# Tuning a nanobody against an anti-sigma factor antagonist

The starting design is a nanobody (VHH) modelled against a largely helical face of an anti-sigma factor antagonist from a candidate division KSB1 bacterium. All structures and outcomes here come from computation, not experiment.

Target: MQLIANTAEGITTLNLHGKLDSFTSNRLQEELLGLLVEGARKVIVDFSQVDYISSAGIRVFYVAAQRLEEISGRMVFCALPPHVKKIFDIVDMSSEFKIFATPGEAFRHLREEVS

Starting design: QVQLVESGGGLVQAGGSLRLSCAASGNIRRFYTMGWYRQTPGSQRELVATILMIPGIDAGNTNYVDSVKGRFTISGDNAKNTVYLQMSSLKPEDTAVYYCNLLERNFKYYIRTNYWGQGTQVTVSS

The two are predicted to dock like this:
Amino acid sequence: MQLIANTAEGITTLNLHGKLDSFTSNRLQEELLGLLVEGARKVIVDFSQVDYISSAGIRVFYVAAQRLEEISGRMVFCALPPHVKKIFDIVDMSSEFKIFATPGEAFRHLREEVS
Amino acid sequence: QVQLVESGGGLVQAGGSLRLSCAASGNIRRFYTMGWYRQTPGSQRELVATILMIPGIDAGNTNYVDSVKGRFTISGDNAKNTVYLQMSSLKPEDTAVYYCNLLERNFKYYIRTNYWGQGTQVTVSS
Repeated sequence: MQLIANTAEGITTLNLHGKLDSFTSNRLQEELLGLLVEGARKVIVDFSQVDYISSAGIRVFYVAAQRLEEISGRMVFCALPPHVKKIFDIVDMSSEFKIFATPGEAFRHLREEVS
Repeated sequence: QVQLVESGGGLVQAGGSLRLSCAASGNIRRFYTMGWYRQTPGSQRELVATILMIPGIDAGNTNYVDSVKGRFTISGDNAKNTVYLQMSSLKPEDTAVYYCNLLERNFKYYIRTNYWGQGTQVTVSS
């Protein structure tokens, strides 16, 4: 599992690579929460390179979303591969988060959002 | 809407144990935080413990107020929408009305709704 973060216009895009499972989720959580400590407030999570996600991986994003809400931040998802989208639908995560087809759409959404 | 029913309170001697339960029923959304708060006469409700409940995944990510760490344990049963507070090594200062809380959250529209139980009395005699 690899995480690449890029910030532009106060918006941080996380490009996730590989498997998000019980072996990798603690590191993912530490890195994601660390970005929030460092000042990230508007976050895009790009799933285009994600091979697999388990319940442990999904829980990380609920924890991060709760933390962002507490500090008036926002998190959105984009570019879900079909196998990730299927899992999100099964656990009804699509009703709880904004999900965009592309990172460009996600970026435009967060840029236009007023706190 | 959502209803919360607490049980398990009562009278216990210092050093003893109690287990509180809170069952949630009604139209519950998929993401919520459950927890326990406590209140003594003349004071505001204080956080005791919280747990993150994600139906279809699991319950986890617990938090505790410092005064109960190592003595109290919160746990959840997602299938029953129920949270438990195991209280051990009870002290007279733990005497309070304990309230169950459910906070529904939505990260699509950032809507928050709190639900509260009726409270259950815990009394710890010296």

Numbering is sequential along each chain, and substitutions always refer to the binder.

CDR1 meets target Tyr62, Gln66 and Asp92, while CDR2 and framework Asn61 lie along the target helix from Ser55 to Val63. In CDR3, Phe107 and Lys108 pair their backbones with that of target Glu96, and Arg105 and Arg112 form salt bridges to target Glu69.

## 1. R105K+N106A

Binder Arg105 rests on target Gln66 and pairs with Glu69, while binder Asn106 hydrogen-bonds to the target's Ser95 backbone. The variant is predicted to be severely damaging. It yields no reliable pose, so a loss of these polar anchors is only a guess at the cause.

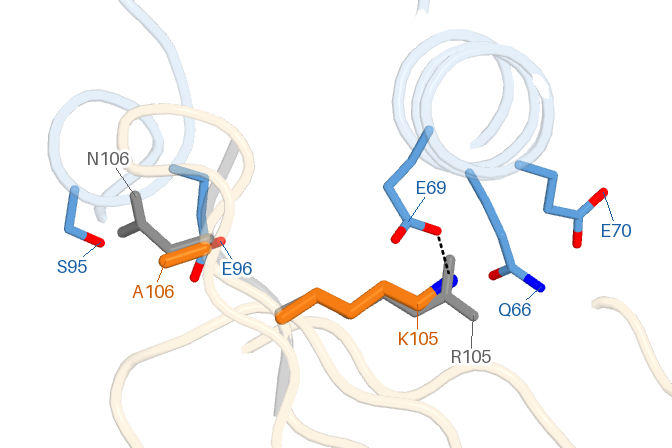
R105K+N106A near target Gln66, Glu69 and Ser95, with old side chains gray, new ones orange and target residues blue. In every panel, a dashed line is a polar contact in that particular model; the discussion ignores those that don't recur across predictions.

## 2. L52M+L103V+N114E

Binder Leu52 only grazes target Arg59, Tyr62, Val63 and Gln66, and the two CDR3 residues have no lasting contact. The variant comes out ahead in the prediction and becomes the working design. Met52 settles against target Val63 and Gln66, while binder Val103 and Glu114 stay unengaged. Methionine's longer reach is a plausible reason, though it is not tested alone.

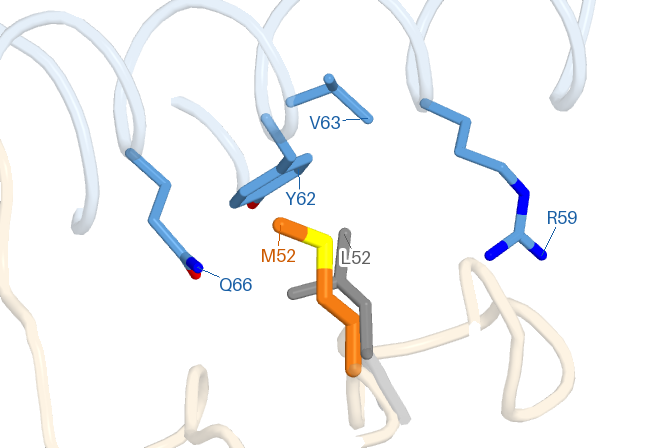
L52M beside target Arg59, Tyr62, Val63 and Gln66.

## 3. M52I+D58E+Y110G

Binder Met52 covers target Val63 and Gln66, Asp58 bonds through its backbone to target Arg59, and Tyr110 leans on target Arg74. These substitutions are expected to hurt. Glu58 keeps the backbone bond, but Ile52 misses target Gln66 and Gly110 holds nothing, so lost packing may be responsible.

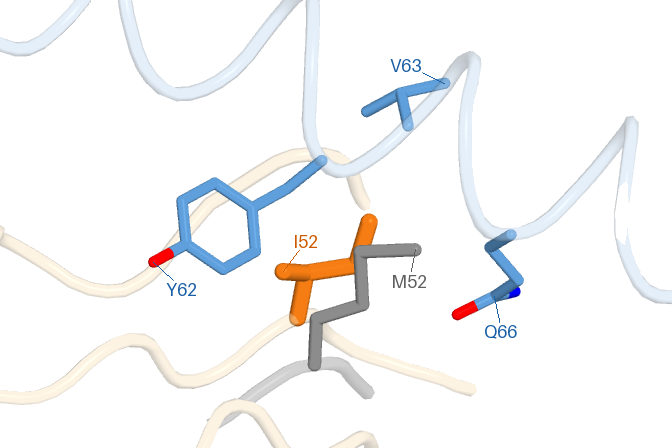
M52I with target Tyr62, Val63 and Gln66.

## 4. T33I+I57V

Binder Thr33 hydrogen-bonds to target Gln66, and Ile57 sits against target Ser55 and Ile58. The pair comes out behind in the prediction. Val57 retains both neighbours, whereas Ile33 touches target Gln66 without bonding to it. The missing hydroxyl is the likelier cost.

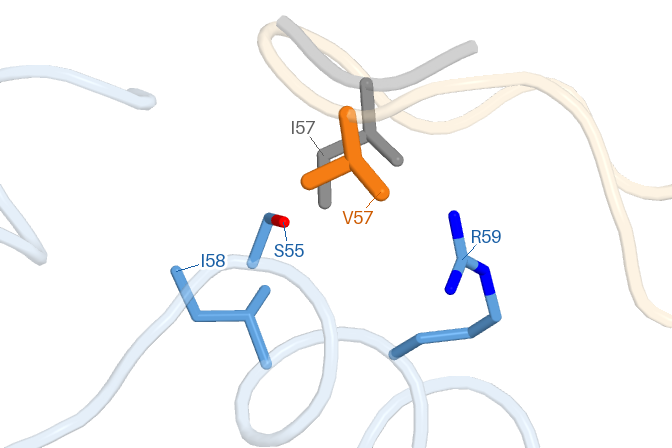
I57V near target Ser55, Ile58 and Arg59.

## 5. R30Y+F31W+R105Y

Binder Arg30 pairs with target Asp92, Phe31 lies on target Tyr62, and Arg105 now engages target Gln66, Glu69 and Glu70. The combination is expected to hurt badly. Tyr30 and Trp31 reach target Glu96, and Tyr105 stays on target Gln66, but both arginines' salt bridges disappear. Aromatic contact seems a poor exchange for charge pairing here.

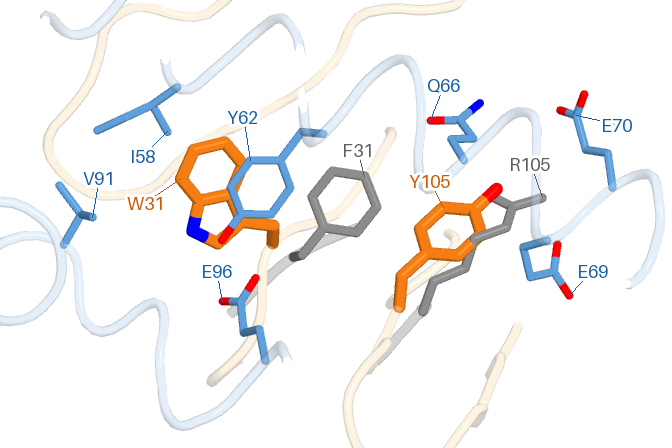
F31W+R105Y among target Tyr62, Gln66, Glu69, Glu70 and Glu96.

## 6. R30K+F31V+R112G

Binder Arg30 and Phe31 meet target Asp92 and Tyr62, while Arg112 now just brushes target Glu69. The prediction puts this variant far behind. Lys30 preserves the salt bridge, Val31 touches target Tyr62 and Glu96, and Gly112 has no partner. Losing the aromatic ring, the positive charge near target Glu69, or both could account for it.

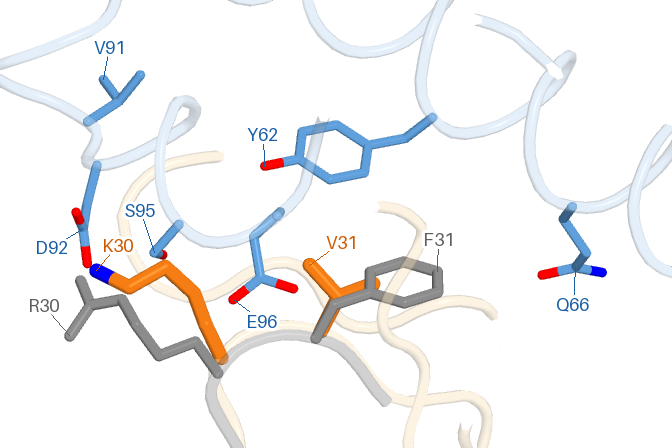
R30K+F31V beside target Tyr62, Asp92 and Glu96.

## 7. N106D+F107Y+R112E

Binder Asn106 bonds to the target's Ser95 backbone, and Phe107 nestles among target Tyr62, Ala65, Gln66, Glu69 and Phe97. Binder Arg112 lies near target Glu69. The changes are predicted to be highly damaging. Tyr107 keeps most contacts, but Asp106 loses the hydrogen bond and Glu112 faces a like charge. Two new carboxylates probably sit poorly beside target Glu96 and Glu69.

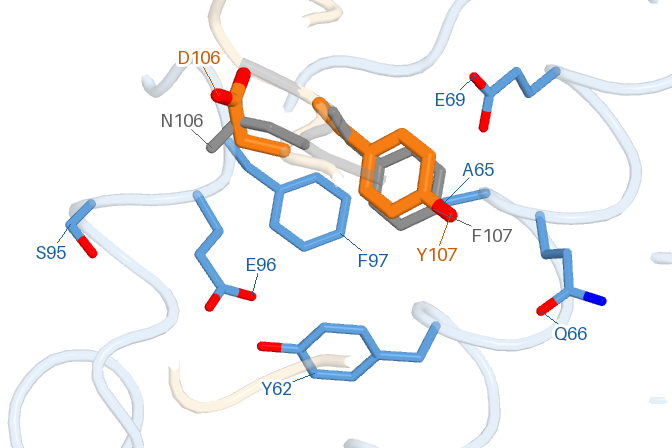
N106D+F107Y with target Tyr62, Glu69, Ser95, Glu96 and Phe97.

## 8. F31Y+I57H

Binder Phe31 contacts target Tyr62, and Ile57 contacts target Ser55 and Ile58. The pair is predicted to be tolerated, with no clear gain, and is not kept. Tyr31 holds its packing and bonds to target Gln66, while His57 bonds to the target's Ser55 backbone. Lost packing against target Ile58, and between binder Met52 and target Gln66, may offset these bonds.

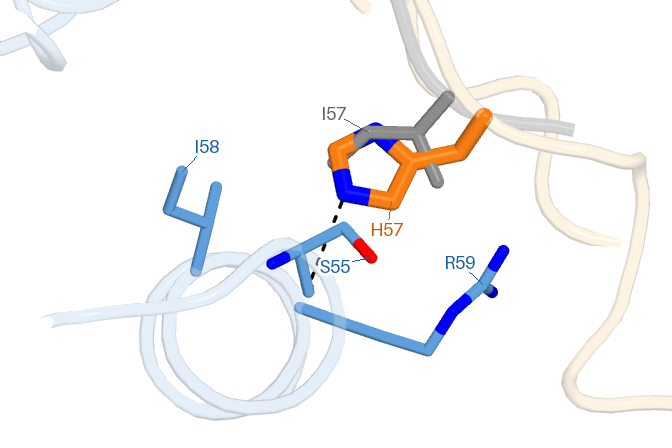
I57H next to target Ser55, Ile58 and Arg59.

## 9. F31L+R112D

Binder Phe31 rests against target Tyr62, and Arg112 skims target Glu69. This variant comes out far behind in the prediction. Leu31 still reaches the tyrosine, but Asp112 brings a negative charge close to the glutamate. Repulsion is a reasonable explanation, though the missing ring may also matter.

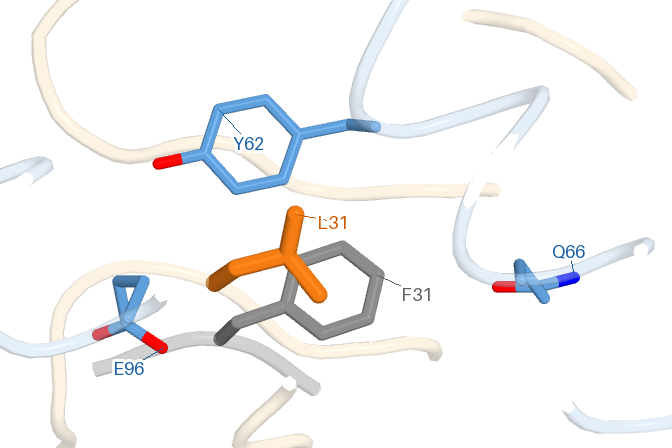
F31L near target Tyr62, Gln66 and Glu96.

## 10. I54L+R105N

Binder Ile54 lies against target Arg59 and Tyr62, and Arg105 links target Gln66, Glu69 and Glu70. The substitutions are expected to hurt. Leu54 keeps the same partners, while Asn105 hardly reaches the target. A short, neutral amide apparently cannot replace arginine's network, even with a new salt bridge from binder Arg29 to target Glu96.

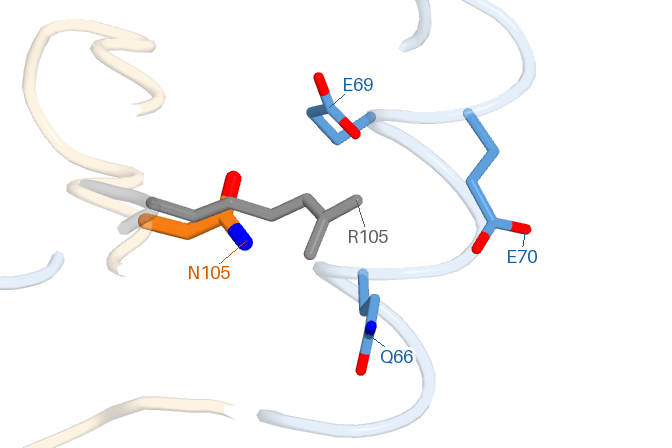
R105N with target Gln66, Glu69 and Glu70.

## 11. R30N+I57S

Binder Arg30 forms a salt bridge with target Asp92, and Ile57 covers target Ser55 and Ile58. The variant comes out about level in the prediction, so the working design stands. Asn30 hydrogen-bonds to target Asp92, Ser57 bonds to target Arg59, and binder Arg29 pairs with target Glu96. These polar contacts may compensate for those given up.

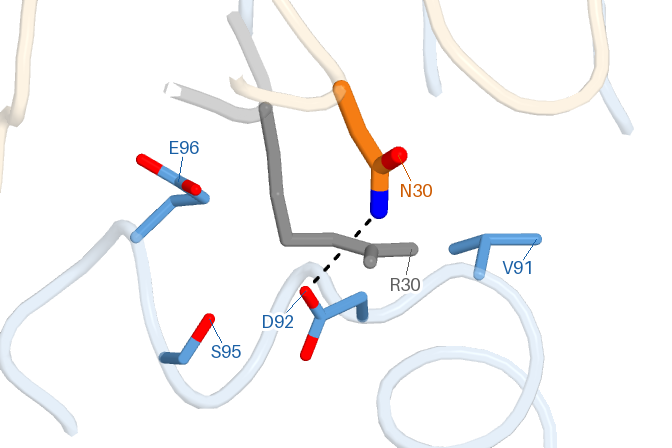
R30N beside target Val91, Asp92, Ser95 and Glu96.

## 12. R30K+Y110E

Binder Arg30 pairs with target Asp92, and Tyr110 lies against Arg74 on a target strand. The combination is predicted to be advantageous and becomes the working design. Lys30 keeps its salt bridge, while Glu110 gains bridges to target Arg74 and Lys98. This new pairing probably outweighs repulsion from nearby target Glu113, although a contribution from the lysine substitution cannot be excluded.

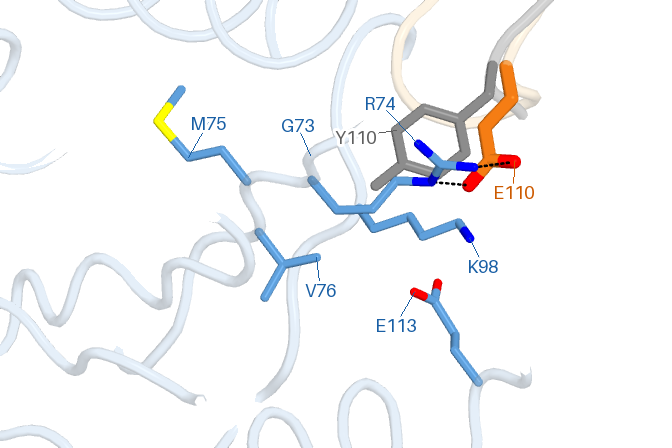
Y110E among target Arg74, Lys98 and Glu113.

## 13. P55R+E110G

Binder Pro55 lightly touches target Tyr62 and Val91, and Glu110 bridges target Arg74 and Lys98. The pair is expected to hurt greatly. Neither new residue holds a contact, and binder Lys30 loses target Asp92. The missing salt bridges are a likely cause, and removing proline may also loosen CDR2.

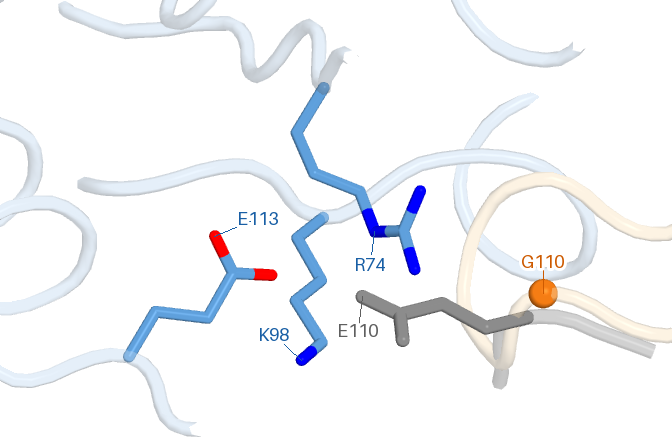
E110G near target Arg74, Lys98 and Glu113.

## 14. D58W+A59G

Binder Asp58 bonds through its backbone to target Arg59, which binder Ala59 scarcely meets. The changes are predicted to be tolerated but bring no real gain and are not carried forward. Both new residues make backbone bonds to that arginine, while binder Asn61 loses its bond to it. Reliance on the backbone may explain why bulky tryptophan fits.

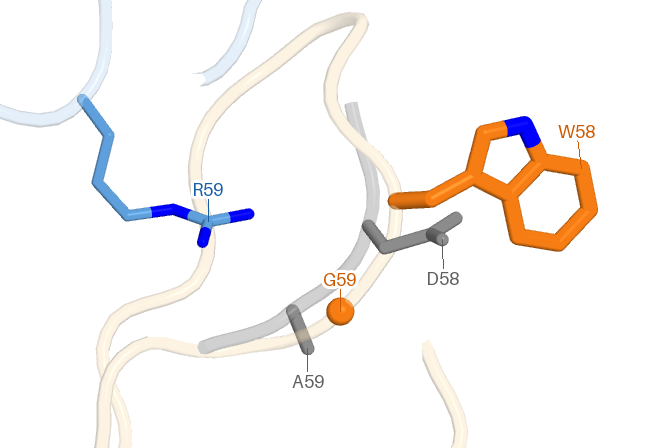
D58W+A59G beside target Arg59.

## 15. F31Y+N106Q+F107Y

Binder Phe31 meets target Tyr62, Asn106 bonds to target Ser95, and Phe107 sits among target Tyr62, Ala65, Gln66 and Phe97. The variant is predicted to be strongly damaging. Gln106 loses the hydrogen bond, and Tyr107 leaves target Tyr62 while bonding to the Gln66 backbone. Since F31Y is tolerated in variant 8, suspicion falls on the CDR3 pair.

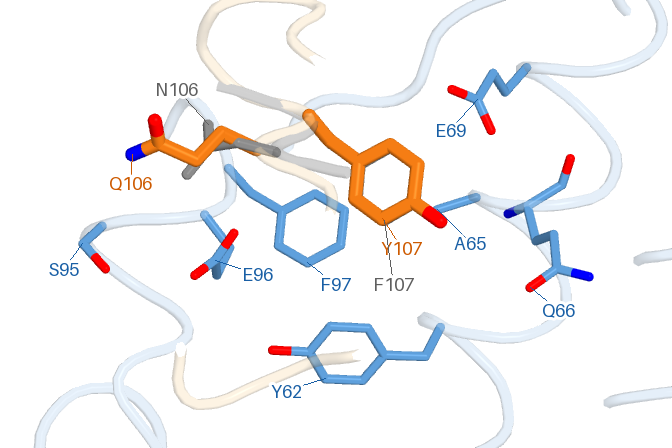
N106Q+F107Y with target Tyr62, Gln66, Ser95 and Phe97.

## 16. D58E+E104G

Binder Asp58 holds its backbone bond to target Arg59, while binder Glu104 has no stable partner. The variant comes out ahead in the prediction and becomes the working design. Glu58 makes the same bond, Gly104 makes none, and binder Arg105 adds packing against target Glu69. The contacts explain little, but removing an acid next to Arg105, or freeing the loop, might help.

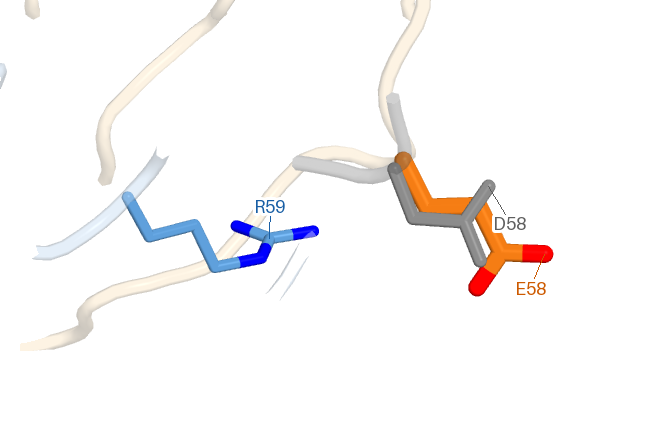
D58E next to target Arg59.

## 17. K30R+P55R+E110G

Binder Lys30 and Pro55 now both touch target Asp92, and Glu110 pairs with target Lys98. The combination is expected to hurt and is not kept. Arg30 retains the salt bridge, but Arg55 and Gly110 are unengaged. As in variant 13, these two are the likelier cause, and their effects cannot be separated.

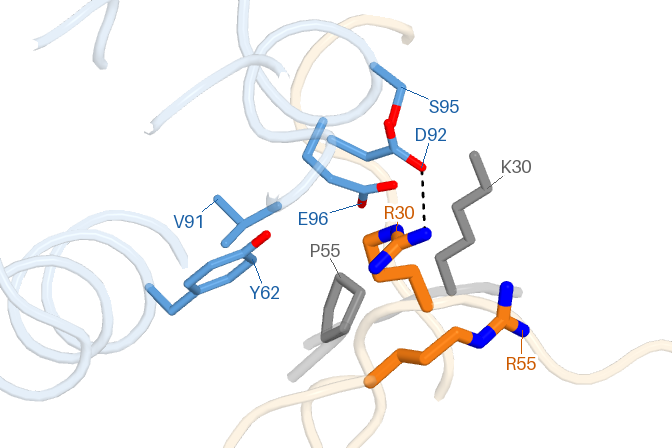
K30R+P55R near target Tyr62, Val91, Asp92 and Glu96.

## The final design and what the target favors

The best design is variant 16, carrying R30K+L52M+D58E+L103V+E104G+Y110E+N114E. It comes out far ahead of the start in the prediction, with a confidently modelled interface.

Final design: QVQLVESGGGLVQAGGSLRLSCAASGNIRKFYTMGWYRQTPGSQRELVATIMMIPGIEAGNTNYVDSVKGRFTISGDNAKNTVYLQMSSLKPEDTAVYYCNLVGRNFKYEIRTEYWGQGTQVTVSS

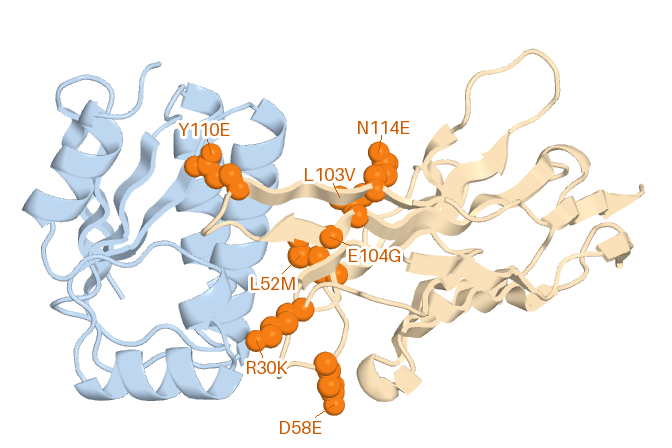
The final complex, with the target pale blue, the binder pale orange and side chains that differ from the start as orange spheres.

Every variant combines substitutions, so preferences at single positions are inferred. The predictions favor a CDR3 that keeps Arg105 against target Gln66, Glu69 and Glu70, Asn106 bonded to target Ser95, and Phe107 in its pocket, with the Phe107 and Lys108 backbones paired to target Glu96. They also favor locally matched charges: an acid at binder position 110 for target Lys98 and Arg74, and arginine at 112 for target Glu69.

Elsewhere in the binder, they favor phenylalanine or tyrosine at 31, a hydrogen-bonding threonine at 33, methionine at 52, proline at 55, and a basic or polar partner for target Asp92 at 30. Binder positions 57 and 58 appear permissive. The predictions weigh against acids at 106 or 112, glycine at 110, and replacing any of binder residues 105 to 107.